Review of a minibinder series against the exodeoxyribonuclease VII small subunit

The target was the small subunit of exodeoxyribonuclease VII from Odoribacteraceae, and the sequence used may represent one domain of it.

Target sequence: MEDKLTYKSAMEEIESLVKLLEENKLDVDELSEKVKRMAVLVEFCKSKLHRTEEDVNNVLKSITE

The site was a long, almost entirely helical surface, with hydrophobic side chains interspersed among charged ones. The binder was an 84-residue miniprotein that met this surface with two helices.

Starting binder sequence: PPLPDLTGKSLTEMRDAEQEWLAEFMAEQARKFERALGALARVMEAISKLKAARKAGAGAGEIQRAESNLNNAVRNAKREVRAQ

The predicted pose of the binder on its target:
Amino acid sequence: MEDKLTYKSAMEEIESLVKLLEENKLDVDELSEKVKRMAVLVEFCKSKLHRTEEDVNNVLKSITE
Amino acid sequence: PPLPDLTGKSLTEMRDAEQEWLAEFMAEQARKFERALGALARVMEAISKLKAARKAGAGAGEIQRAESNLNNAVRNAKREVRAQ
């Protein structure tokens, strides 16, 4: 069974990572890893919204053509 | 942005109104994501500068300034990421 990243799961992980930063005594290397992960998740969410916009526009276009 | 009012509109007008709404929504989201990515990049830069200062054997004052800059960058990144 494949683990799948979704918009919802990405946002949940981002919040978890932010909370870790608030509570934490992360050393610089651990902080770097978490920040890199957050960047990947934010980029994924951005790309997911662009995909959704494209899909909606295609549906709207097909209705009126 | 608020949903468009489609009452009494032709199919073409409905499509145009919904496309305009989506474009505004996407522009708002894109700005938020870009600010968050920029803030995360600044944390990575601050980490790199702190690591370089430590490796170079910089004095305690320079180390403390680099640590303060990192803390500020992290605080800013938390704010920008949570604005999503």
């Amino acid at each position: 069974m494949e683990d799948k990243l979704t918009y919802k799961s990405a946002m949940e992980e981002i919040e978890s990572l932010v909370k870790l930063l608030e509570e934490n005594k992360l050393d610089v290397d651990e902080l770097s890893e978490k920040v890199k992960r957050m960047a990947v998740l934010v980029e994924f969410c951005k790309s997911k919204l662009h995909r959704t916009e494209e899909d909606v526009n295609n549906v709207l276009k097909s209705i009126t053509e | 942005p608020p949903l468009p009012d489609l009452t009494g509109k032709s199919l073409t007008e409905m499509r145009d109104a919904e496309q305009e709404w989506l474009a505004e929504f996407m522009a708002e989201q894109a700005r938020k994501f870009e600010r968050a990515l920029g803030a995360l990049a600044r944390v990575m830069e601050a980490i790199s500068k702190l690591k370089a200062a430590r490796k170079a054997g910089a004095g305690a004052g320079e180390i403390q300034r680099a640590e303060s800059n990192l803390n500020n960058a992290v605080r800013n990144a938390k704010r920008e990421v949570r604005a999503q």

Binder helix 1 ran along the target from V28 to T64, while helix 2 lay against target E15, V18, L21, E22 and L31. All structures were predicted, and every shift in binding was computed from them rather than measured. Each candidate was made from the best design at that point, called the baseline, and compared with it. Changes always refer to binder positions.

The first candidate carried K78->I, and the modelled interface improved. On helix 2, the lysine had rested against target V18, L21 and E22. Isoleucine kept the same neighbours, and binder V81 gained a contact with target M38. The lysine had formed no salt bridge with E22, so a branched hydrocarbon probably suited this largely nonpolar patch better than a charged side chain. I78 became part of the baseline.

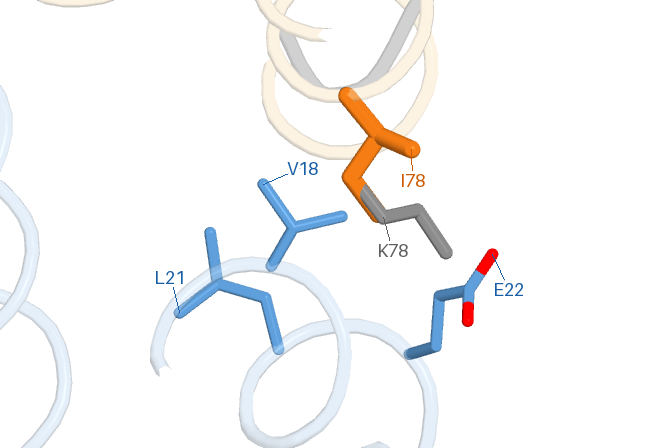
The K78->I change beside target V18, L21 and E22, with the old side chain in gray, the new one in orange and target residues in blue. Only one of the repeated predictions is pictured each time, with dashes for its possible hydrogen bonds; only those that persist from model to model count as bonds in the text.

A36->R, in helix 1, left the modelled interface about the same. Alanine had only grazed target V42, and arginine did no more despite its length. The added charge found no partner on the target, and the baseline kept A36.

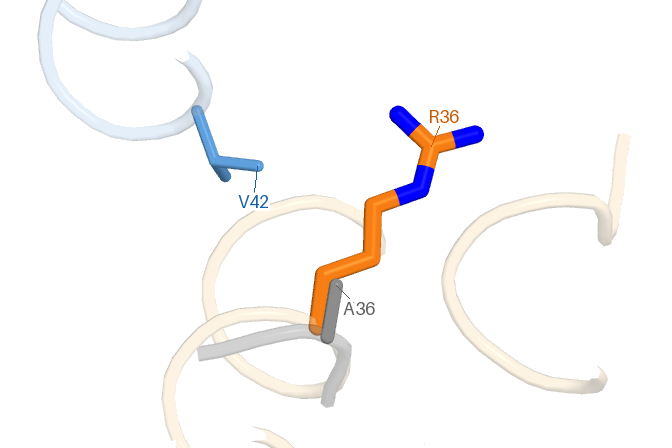
The A36->R change near target V42.

With E18->L, the modelled interface improved. This helix 1 position lay against target L60 both before and after, so the difference appeared to be one of chemistry. Leucine offers another leucine a fully nonpolar surface, whereas glutamate brings a carboxylate that is costly to shield from water. L18 was carried forward alongside I78.

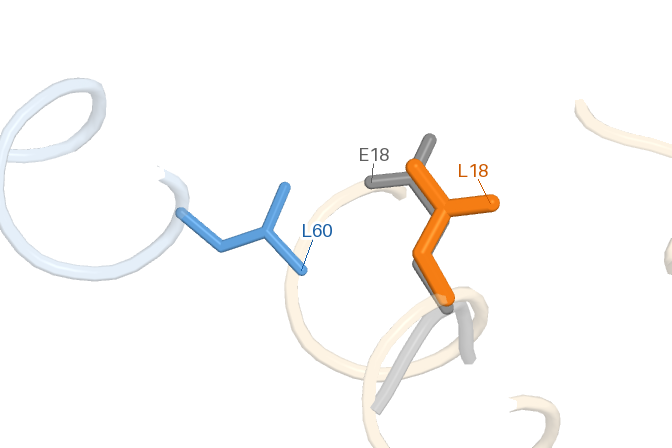
The E18->L change beside target L60.

The next candidate, F33->G, made no appreciable difference to the modelled interface. From the middle of helix 1, phenylalanine had covered target V42, C45, K46 and L49, while glycine retained only a faint contact with V42. Removing a large ring and placing glycine in a helix would usually be expected to cost something, and the contacts did not explain why it was tolerated. F33 stayed.

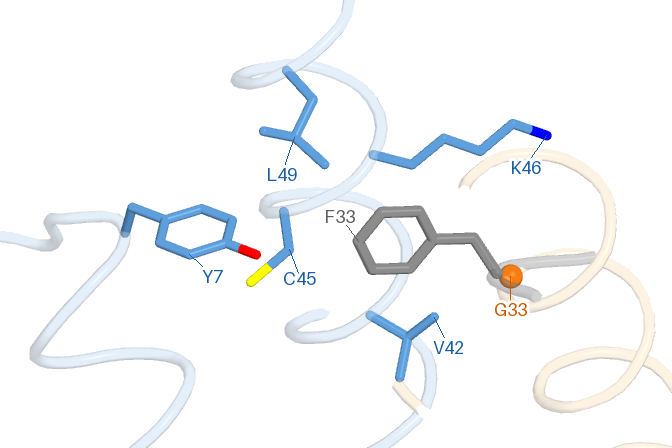
The F33->G change among target Y7, V42, C45, K46 and L49.

The modelled interface improved with the paired changes A30->D/Q84->M. In helix 1, alanine had made no consistent contact, whereas aspartate lay against target H50 and formed a hydrogen bond with it. At the binder's C-terminus, glutamine had just brushed target M11, while methionine settled against both M11 and V42. Binder M26 also gained a contact with target H50. The polar pairing, the added hydrophobic cover or both could have been responsible, since neither change was tested alone. Both entered the baseline.

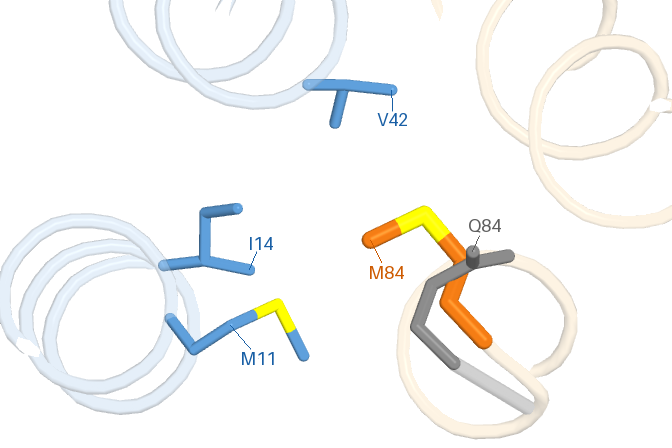
The Q84->M change with target M11, I14 and V42.

After K51->R, the modelled interface was essentially unchanged. Lysine, near the end of helix 1, had formed a salt bridge with target D29 and leaned on V28. Arginine preserved the bridge but lost the V28 contact. Either positive side chain seemed adequate opposite the aspartate, and K51 was retained.

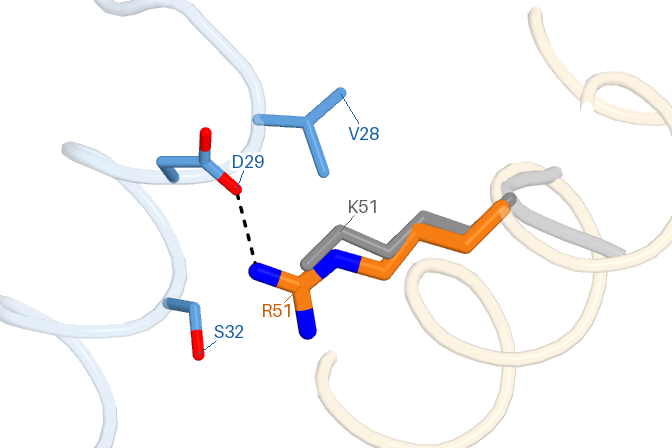
The K51->R change near target V28, D29 and S32.

R15->L/M44->S produced a modelled interface on a par with the baseline. Arginine had contacted target L60 and T64, with a hydrogen bond to the latter, whereas leucine touched I63 and T64 without that bond. Farther along helix 1, methionine had spanned target S32, V35 and K36, but the small serine scarcely reached V35. Binder V43 picked up target L31, and binder L18 lost target L60. Gains and losses may have offset each other, though the separate effects of the changes were unknown. Neither was kept.

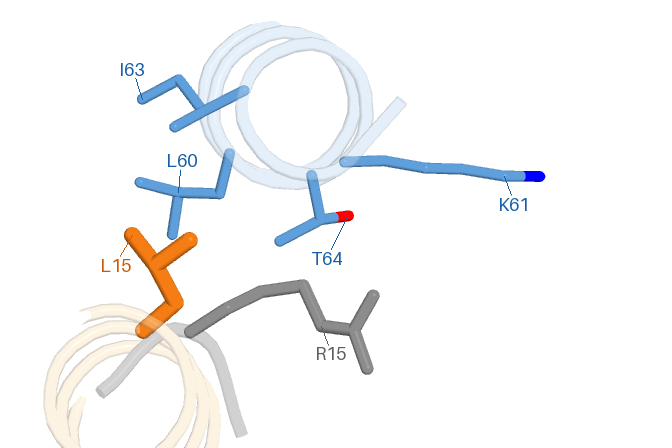
The R15->L change with target L60, K61, I63 and T64.

The candidate with L70->F neither improved nor worsened the modelled interface to any clear degree. Both side chains met target L31 from helix 2. With phenylalanine present, however, binder V74 lost its contact with target L31 and binder V81 lost target M38. The larger ring reached no new partner and may have shifted the helix a little. The baseline kept L70.

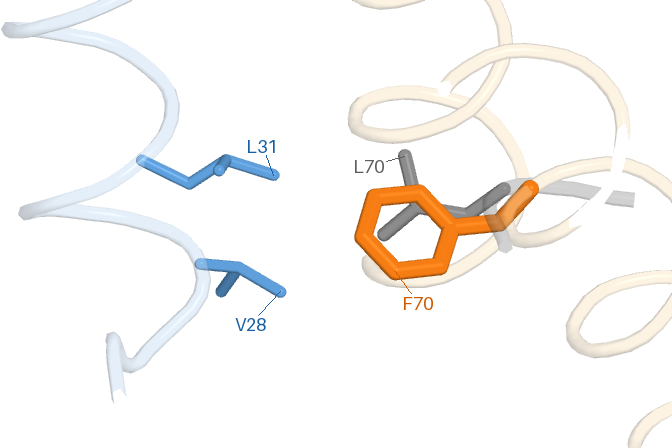
The L70->F change beside target V28 and L31.

With L50->K, the modelled interface held level. Leucine, late in helix 1, had been only marginally in touch with target V28. Lysine made fuller contact with that valine, presumably through the hydrocarbon part of its chain, but this brought no predicted advantage and the change was set aside.

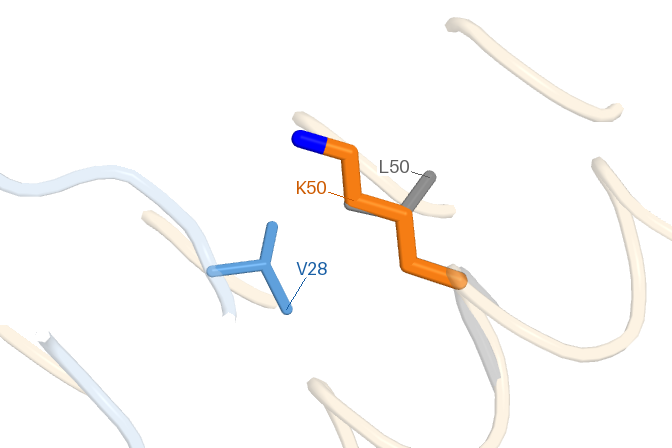
The L50->K change near target V28.

At the same position, L50->I also had little effect on the modelled interface. Isoleucine made no lasting contact in place of leucine's light touch on target V28, and binder K51 lost its own contact with that valine. Since leucine, lysine and isoleucine fared alike, position 50 probably contributed little. L50 remained.

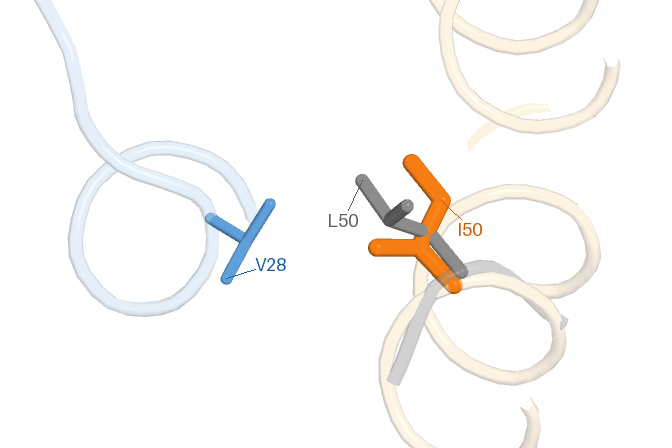
The L50->I change near target V28.

V74->M, in helix 2, gave a modelled interface comparable to the baseline. Valine already touched target L21 and L31, and methionine met the same leucines. A short hydrophobic side chain was apparently enough to reach them, and V74 was retained.

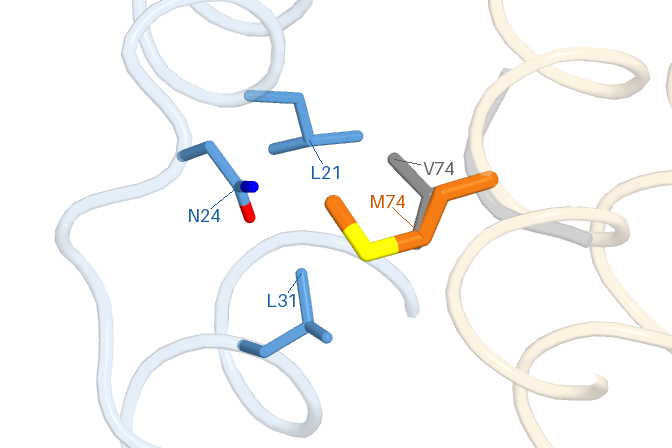
The V74->M change with target L21, N24 and L31.

The modelled interface stayed about where it was after D30->E. Aspartate had both rested on target H50 and hydrogen-bonded to it. Glutamate, longer by one methylene group, kept the hydrogen bond and formed a salt bridge with target K46, but no longer lay closely against the histidine. This looked like an even exchange, perhaps because K46 already had a partner in binder E34. D30 stayed in the baseline.

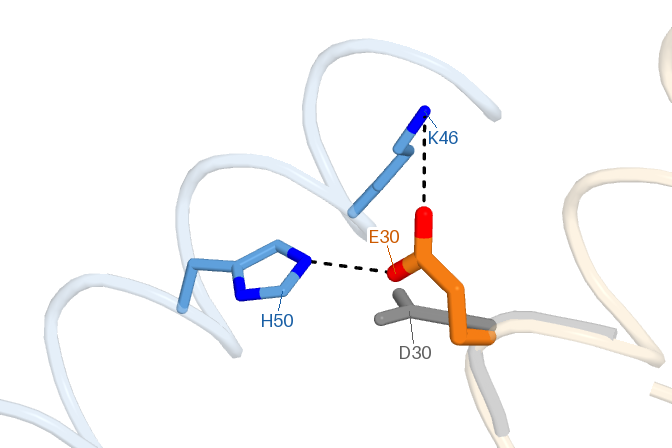
The D30->E change beside target K46 and H50.

Q29->E left the modelled interface much as before. Glutamine and glutamate are similar in size and shape, and each lay against target L49 from helix 1. That contact probably relied on the carbon chain they share, and the new charge formed no salt bridge with the target. Q29 was kept.

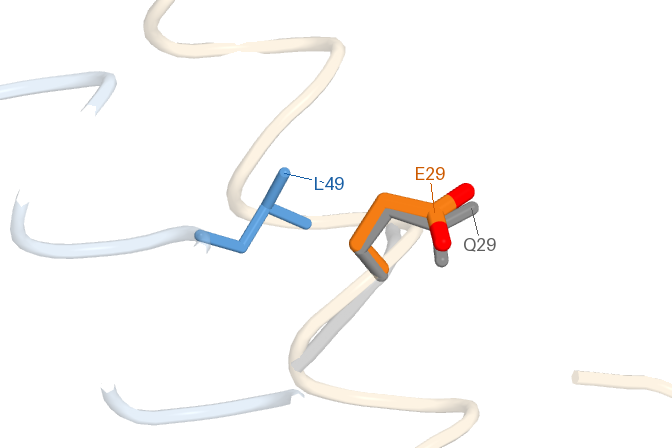
The Q29->E change beside target L49.

For E34->N, the modelled interface showed no clear movement. Glutamate's salt bridge with target K46 gave way to a hydrogen bond from asparagine to the same lysine. A neutral polar partner thus seemed able to stand in for a charged one at this helix 1 position. The baseline retained E34.

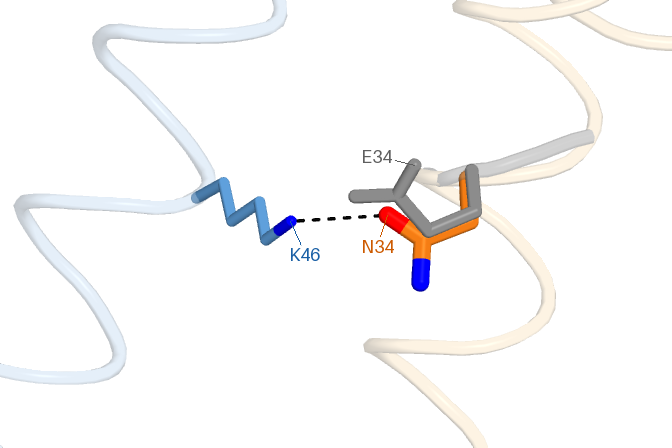
The E34->N change beside target K46.

The candidate bearing L18->F roughly matched the baseline's modelled interface. Phenylalanine sat against target L60 as leucine had. Taken with the earlier result for glutamate, this suggested that nonpolar character mattered more at position 18 than size or aromaticity. L18 stayed.

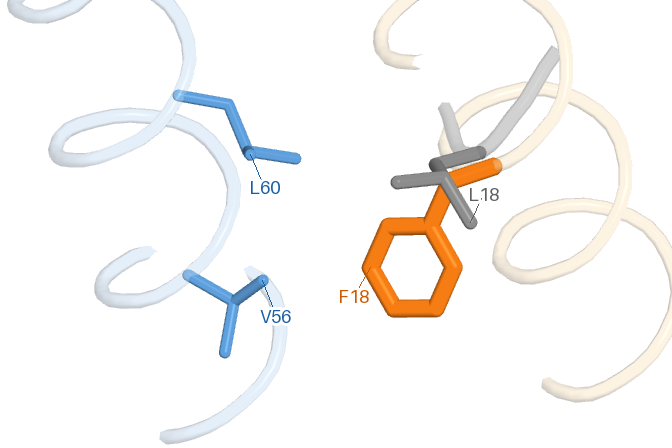
The L18->F change with target V56 and L60.

With I47->L, the modelled interface remained steady. Isoleucine, in helix 1, had contacted target L31 and S32. Leucine kept these and also reached V28, while binder V74 lost its contact with target L31. Moving the side chain's branch point appeared to redistribute the packing without a net gain, and I47 was retained.

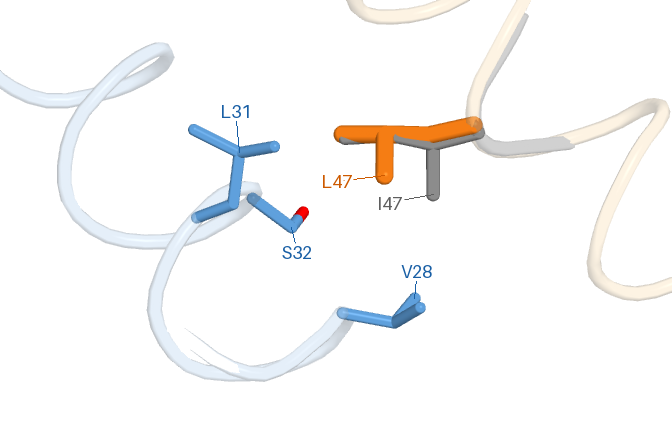
The I47->L change among target V28, L31 and S32.

The best design overall carried E18->L/A30->D/K78->I/Q84->M. Its modelled interface was greatly improved over that of the starting binder and was predicted with confidence.

Final binder sequence: PPLPDLTGKSLTEMRDALQEWLAEFMAEQDRKFERALGALARVMEAISKLKAARKAGAGAGEIQRAESNLNNAVRNAIREVRAM

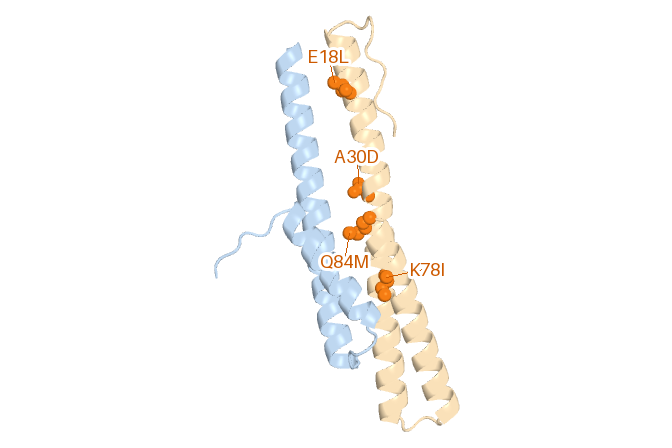
The whole final complex, with the target in pale blue, the binder in pale orange and the side chains that differ from the start as orange spheres.

The predictions favored a binder that laid a long hydrophobic face along the target's helices. On binder helix 1, L11, L18, L22 and M26 covered the target from L49 to T64, while F33, L37, L40, V43, M44 and I47 continued the contact back to target L31. On helix 2, L70, V74, I78 and V81 covered target V18, L21, L31 and M38. The clearest preferences were for leucine or phenylalanine at binder position 18, opposite target L60, and for isoleucine at position 78, opposite target V18 and L21. Methionine at position 84, against target M11 and V42, was favored together with an acidic residue at position 30 that could hydrogen-bond to target H50, although their shares of the benefit were not separated.

Polar partners accompanied that face. Lysine or arginine served at binder position 51 opposite target D29, and glutamate or asparagine at position 34 opposite target K46. Binder R82 bridged target E15 and E22 but was never varied. The main thing to avoid, by these predictions, was an unpaired charge against the nonpolar patches facing binder positions 18 and 78. Larger side chains at positions 36, 70 and 74 and substitutions at position 50 offered no predicted gain, and even the well-packed F33 could be lost without a clear cost, so contact alone was an uncertain guide to a position's importance.